# Minibinder design against a glutamine amidotransferase-related protein

The starting design was a 70-residue minibinder with three helices, all touching a loop-rich surface on the target, a glutamine amidotransferase-related protein from Pseudomonadota (possibly a single domain of it).

Target sequence: MGAQLIATALGAEVYKGHVKEIGWSRLVLNNQGLASPLRHLENVHVLHWHGDTFDIPESAKRLAGSMYYPNQAFSVGLNILALQFHAEVDPHTFERWLIGHTAELNQAQVDILTLRQENTYYGKPLQEKANLLL

Starting binder: QRRFSARELAEMRQVEREYVNAFRRKGTMSPAEIRQAGRDLRKLLREAETPEQLRTTLSAARDFIRRLNQ

Structure prediction before any mutation:
Amino acid sequence: MGAQLIATALGAEVYKGHVKEIGWSRLVLNNQGLASPLRHLENVHVLHWHGDTFDIPESAKRLAGSMYYPNQAFSVGLNILALQFHAEVDPHTFERWLIGHTAELNQAQVDILTLRQENTYYGKPLQEKANLLL
Amino acid sequence: QRRFSARELAEMRQVEREYVNAFRRKGTMSPAEIRQAGRDLRKLLREAETPEQLRTTLSAARDFIRRLNQ
């Protein structure tokens, strides 16, 4: 379940960030993130696609950030893992996403060809490591 | 509580300055937003509990700065 929805359900604020984060990048895991299932994502690029961010709920543990936003993942107990980024992206779904969001990408000045090329390099390693989160 | 060496602190400060300057050159953020971005990076860097964790975060920040400058 996405981090914004879970954060809202737990009484935390979701709000518009000042930068749209769209693209492939590595997470920055803190010590709790390295001790969690997210450790499997330490050395891969994940796909970001968001313009909002959120506060970490009081009952949660922050696990990861990105270079744009420190709040990218949190856990609540042993049963909930909330992710802002996309941990699994298959090639067919990714291409439909690019085509369906061309106007958004152009307005954000995100190079669609670069995203497509990076997916060929980063998509498979992410998919393989994300299967270990299950 | 992690203690950073003088060399590590100097490196962390240098990368934070480069990060802030990269956003300033882009001109898409207010001064207050840029200051917050700098604080956010400092938080991520200070969470490193080993030299290897710090090296990893610094590497990610440098890659990000490089891409932002393109």

Binder Y19, F23, D40, L41, L44 and F64 gathered around the target loop carrying M67, Y68 and P70. Binder L44 and T57 covered target V28, while polar side chains met target N30, N31 and R62. All structures, gains, losses and ties described here are computational estimates, not measurements. Mutations always refer to the binder.

1. M29->Q with L44->D ranked far worse than the starting design. Binder M29, in a loop, had touched target H18, and L44, in helix 2, had covered target V28 and P70. The variant could not be placed reliably. Burying a charge against nonpolar groups was a plausible cost, though either mutation could have been responsible.

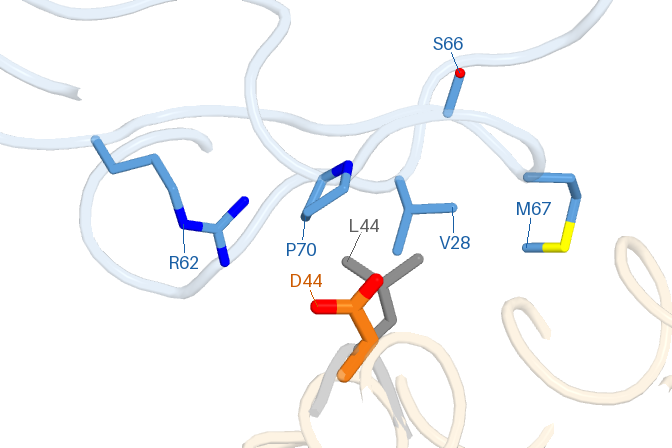
L44->D overlaid on the earlier pose near target V28, M67 and P70, with the old side chain gray, the new one orange and target residues blue. Each close-up shows one of several predicted models, with close polar atoms joined by dashes; some don't hold up in repeat predictions, and the text doesn't count them.

2. Y19->E with R67->Q made predicted binding much weaker. In helix 1, Y19 had hydrogen-bonded to the backbone of target M67, whereas E19 made no lasting contact; neither did the old or new residue at binder position 67. The pose shifted, pulling binder F23 off target Y68 and binder L41 off target M67. Losing the ring may have loosened this cluster.

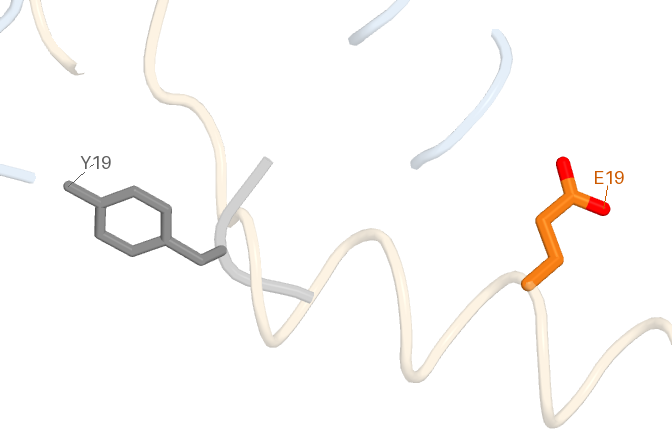
Y19->E, with the old binder overlaid on the new pose and no target residue near enough to draw.

3. D40->F with F64->I underperformed badly in silico. Binder D40, in helix 2, had rested on target P70, and F64, in helix 3, on target M67 and Y68. With no dependable pose, crowding at 40 could not be distinguished from the loss of the ring at 64.

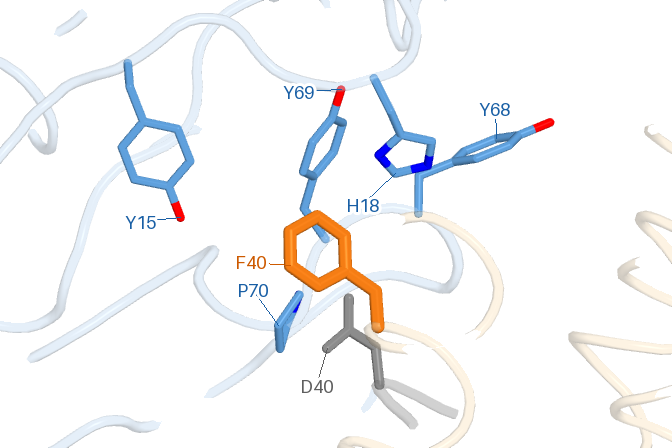
D40->F beside target Y68, Y69 and P70.

4. F64->L alone was predicted to be very harmful. The phenylalanine had spanned target M67 and Y68, and with leucine the binding pose became uncertain. Since both side chains are hydrophobic, the ring's reach or flat face probably mattered.

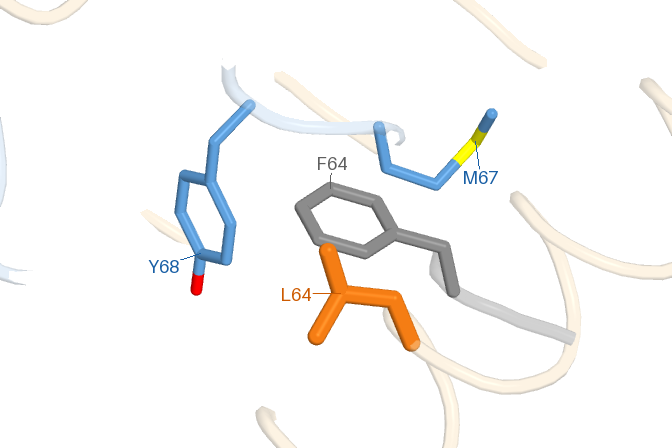
F64->L beside target M67 and Y68.

5. With E47->S and F64->H, the modelled interface deteriorated sharply. Binder E47, in helix 2, had touched target N30 and formed a salt bridge with target R62. Serine is short and uncharged, and histidine put a more polar ring at 64. No trustworthy pose emerged to separate their effects.

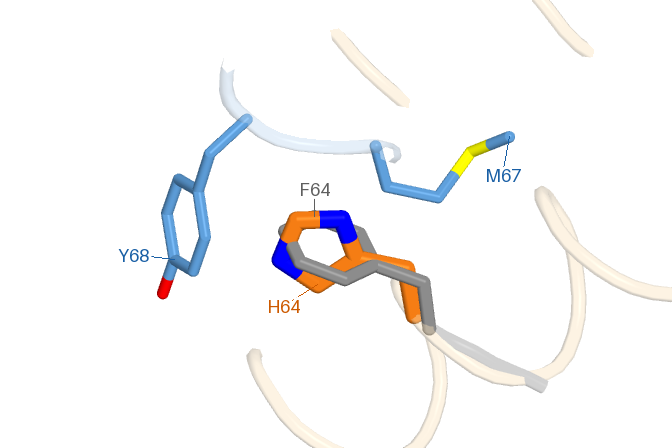
F64->H overlaid on the earlier pose, near target M67 and Y68.

6. E33->M with L44->F ranked much worse. Binder E33, in helix 2, had only grazed target H18, while L44 lay against target V28 and P70. Phenylalanine may have been too bulky there, but the variant's placement was too uncertain to tell.

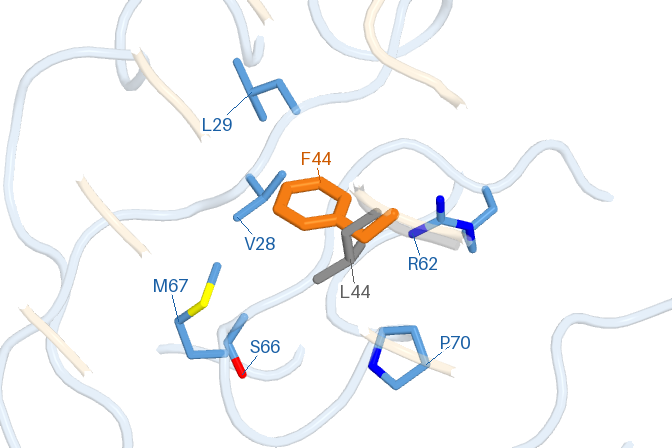
L44->F overlaid on the earlier pose, near target V28, M67 and P70.

7. Predicted binding fell steeply with D40->R and T57->N. A long cation replaced the aspartate beside target P70, and a polar amide replaced the helix 3 threonine on target V28. Either might have suited its nonpolar neighbour poorly; no reliable complex was obtained.

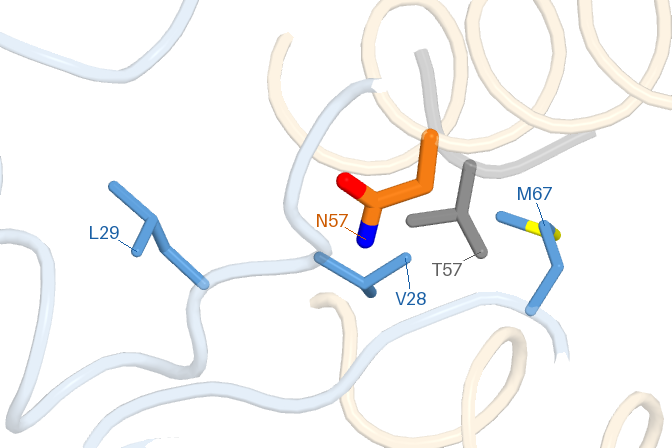
T57->N beside target V28, L29 and M67.

8. D40->T outperformed the starting design in silico and became the running best. Where aspartate had touched only target P70, threonine met target Y68, Y69 and P70. A small, uncharged side chain with a methyl group probably fitted this loop better. Elsewhere, binder K43, L44 and T56 gained contacts with target P70, M67 and E42 respectively, while binder M29, L41 and E47 lost their packing against target H18, M67 and N30.

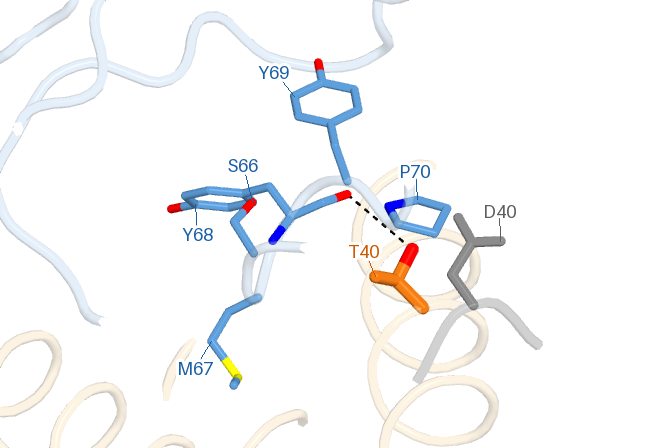
D40->T against the target loop from S66 to P70.

9. E33->R with E47->Q ranked far below the running best. Binder E33 had been touching target H18, and E47 pairing with target R62. The mutations reversed one charge and removed the other, perhaps disfavouring the approach to target R62, but the pose was too doubtful to establish a cause.

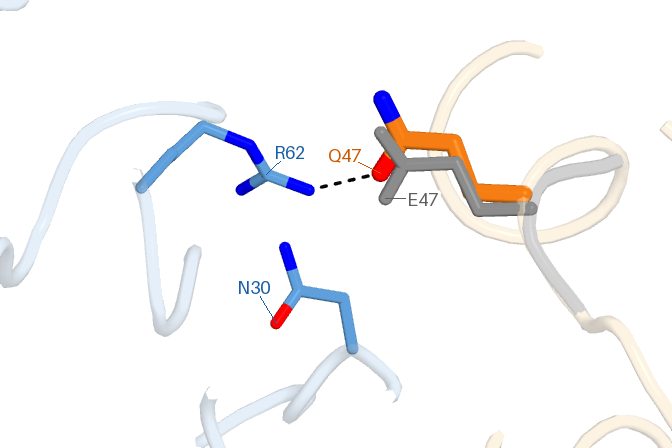
E47->Q near target N30 and R62.

10. F64->M gave weaker predicted binding. Methionine kept the contact with target M67 but not with target Y68, and binder A61 also left target M67. As with leucine, a nonaromatic side chain seemed an incomplete substitute for the ring.

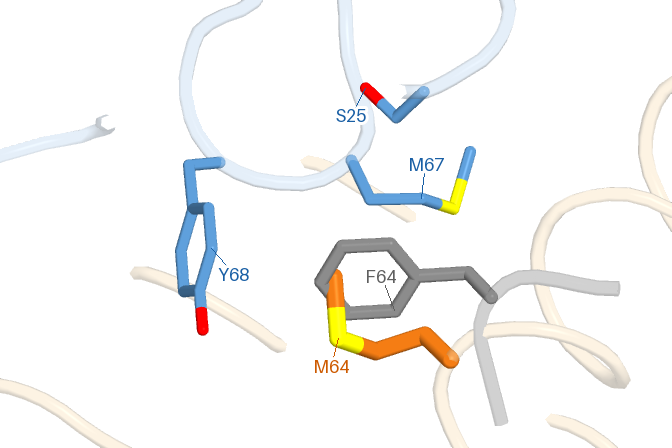
F64->M near target S25, M67 and Y68.

11. The modelled interface deteriorated greatly with Q36->L and T57->Y. Binder Q36, in helix 2, had lain against target H18, and T57 against target V28. Tyrosine may have overfilled the threonine's space, although the leucine could also have contributed and no clear pose resulted.

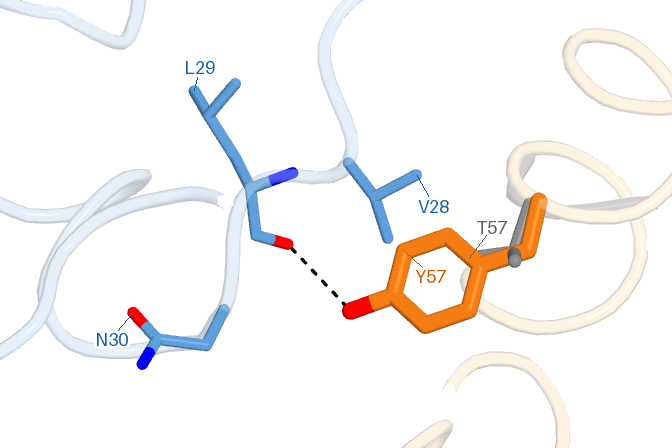
T57->Y beside target V28, L29 and N30.

12. E47->F with F64->H was predicted to be harmless, ranking level with the running best, and was not kept. Binder F47 traded the salt bridge for packing against target V28, N30 and R62, while H64 still touched target M67 and Y68. Histidine had fared much worse in variant 5, alongside S47 and before T40 was adopted. The new packing may have compensated for the lost charge pair.

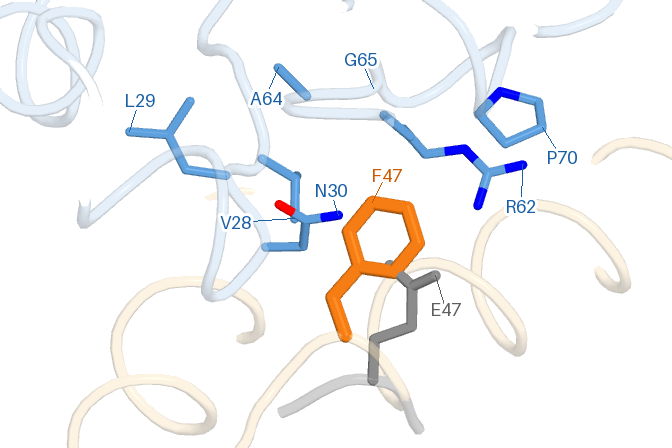
E47->F among target V28, N30 and R62.

13. K43->A with L44->V underperformed by a wide margin in silico. Alanine removed a positive charge from near target R62, but also the chain that had touched target P70. Valine shortened the side chain covering target V28 and M67. Lost packing could explain the result, though the binder could not be positioned with confidence.

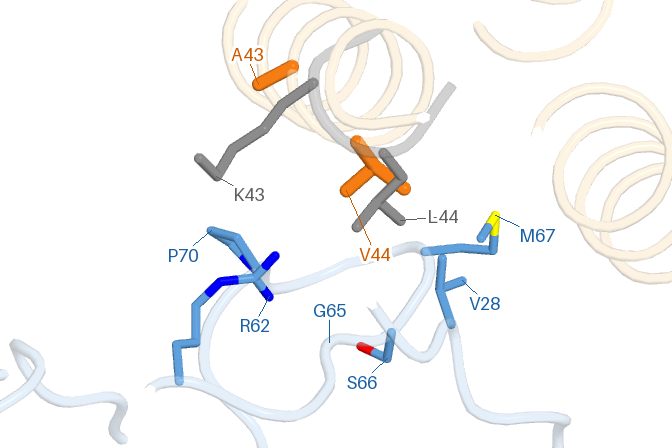
L44->V and K43->A near target V28, R62, M67 and P70.

14. E33->Q with K43->F strengthened predicted binding, and both entered the running best. Binder Q33 went beyond simply touching target H18, hydrogen-bonding to its backbone and contacting target V19. F43, in helix 2, lay against target R62 and P70, offering the arginine an aromatic ring in place of a like charge. Binder E47 also gained a hydrogen bond to target N30, and binder F64 reached target S25. Neither mutation was tested alone, so the credit could not be divided.

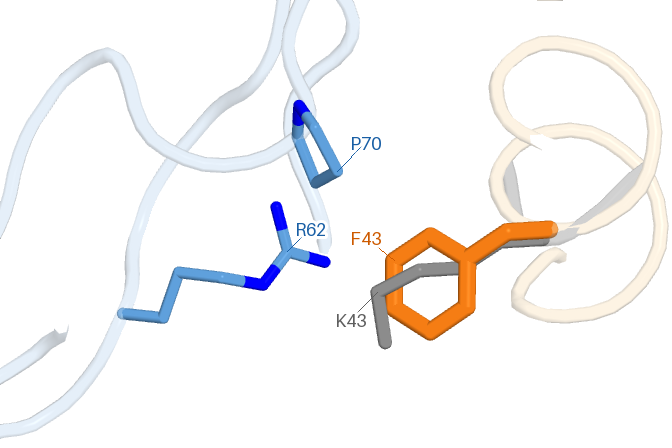
K43->F beside target R62 and P70.

15. Q36->R left the ranking essentially unchanged and was not adopted. Arginine rested against target H18 as glutamine had, so the added charge apparently found nothing to exploit.

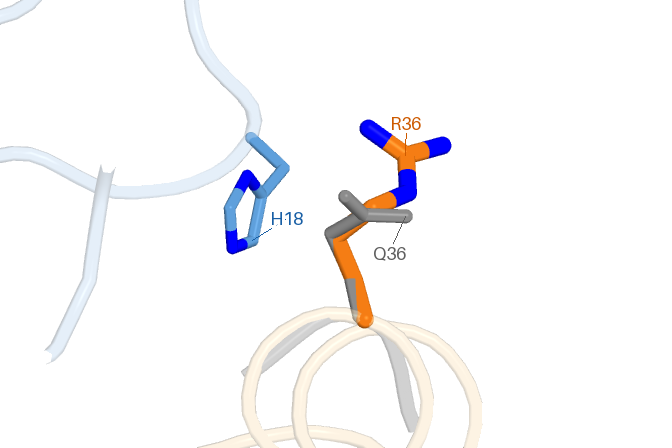
Q36->R beside target H18.

16. T40->A with E47->M was predicted to be severely harmful. Binder T40 had hydrogen-bonded to the backbone of target Y68 and touched target Y68, Y69 and P70; alanine retained only P70. M47 still touched target N30 but lost the hydrogen bond to it and the salt bridge to target R62. Binder Y19 and T56 also lost packing against target M67 and E42. Both mutations plausibly contributed.

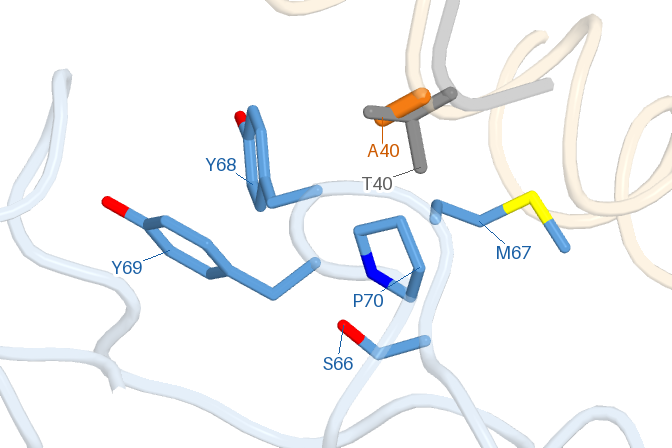
T40->A against the target loop from S66 to P70.

17. The modelled interface improved with R3->P and F23->L, which were carried into the running best. Binder position 3, in the N-terminal loop, had no persistent target contact before or after. In helix 1, L23 touched target Y68 as phenylalanine had, and binder A37 now reached that tyrosine too. The smaller leucine may have allowed a closer fit, but its effect was not isolated.

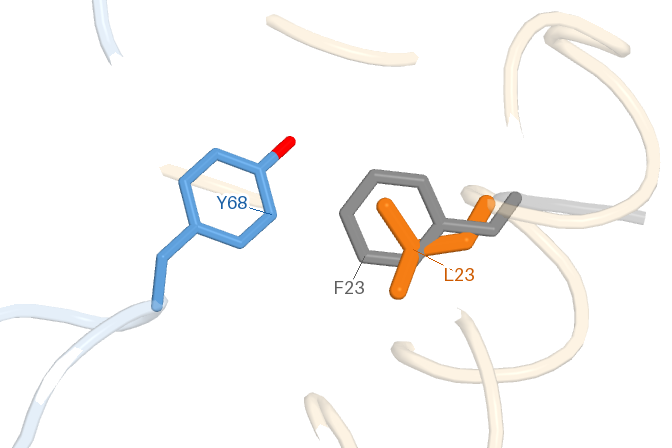
F23->L beside target Y68.

18. Y19->F ranked about the same as the running best and was not retained. Phenylalanine gave up the hydrogen bond to the backbone of target M67 but lay against target M67 and Y68, and binder T40 gained a contact with target M67. The hydroxyl appeared dispensable while the ring remained.

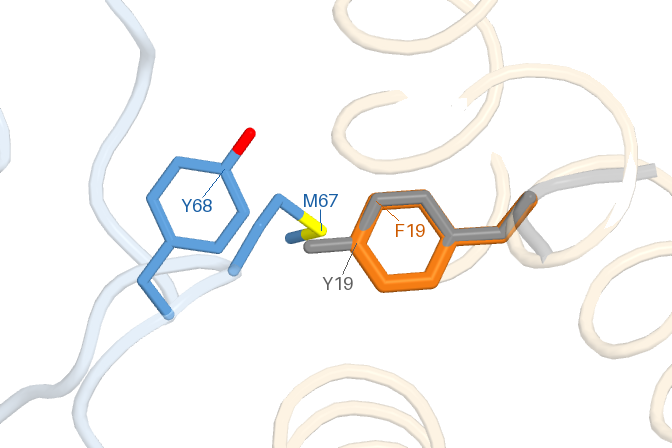
Y19->F beside target M67 and Y68.

19. T56->K made no appreciable difference to predicted binding, so threonine stayed. In helix 3, lysine kept the contact with target E42 and added a salt bridge to it. The cost of desolvating and ordering a flexible lysine may have cancelled the gain.

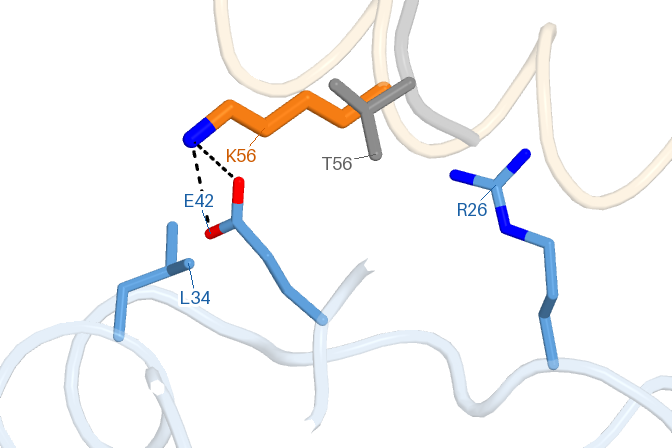
T56->K near target R26, L34 and E42.

The best design overall was variant 17, carrying R3->P, F23->L, E33->Q, D40->T and K43->F. It ranked far better than the start, with a confidently predicted interface. Its helix 3 also engaged target R26, H45, W24 and E118, the last two through binder R67.

Final binder: QRPFSARELAEMRQVEREYVNALRRKGTMSPAQIRQAGRTLRFLLREAETPEQLRTTLSAARDFIRRLNQ

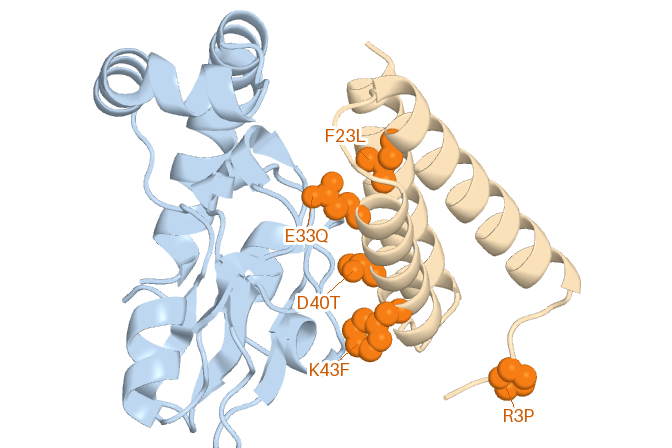
The final complex, with the target pale blue, the binder pale orange and side chains that differ from the start shown as orange spheres.

Overall, the predictions favored close packing around the target's M67 to P70 loop and V28. The clearest preferences, from single mutations, were threonine over aspartate at binder position 40 and phenylalanine over leucine or methionine at 64, where histidine was tolerated in only one pairing. Either tyrosine or phenylalanine served at binder position 19. Paired mutations suggested an aromatic ring at binder position 43 against target R62 and P70, glutamine at 33 for the backbone of target H18, and leucine at 23 beside target Y68. At binder position 47, the predictions supported glutamate facing target N30 and R62, with phenylalanine a possible alternative.

The predictions disfavored nonaromatic residues at binder positions 19 and 64, alanine or bulky residues at 40, and the tested replacements of binder L44 and T57 over target V28, although most of this evidence came from double mutants. Adding positive charge at binder position 36 or 56 brought no predicted benefit, even when it created a salt bridge.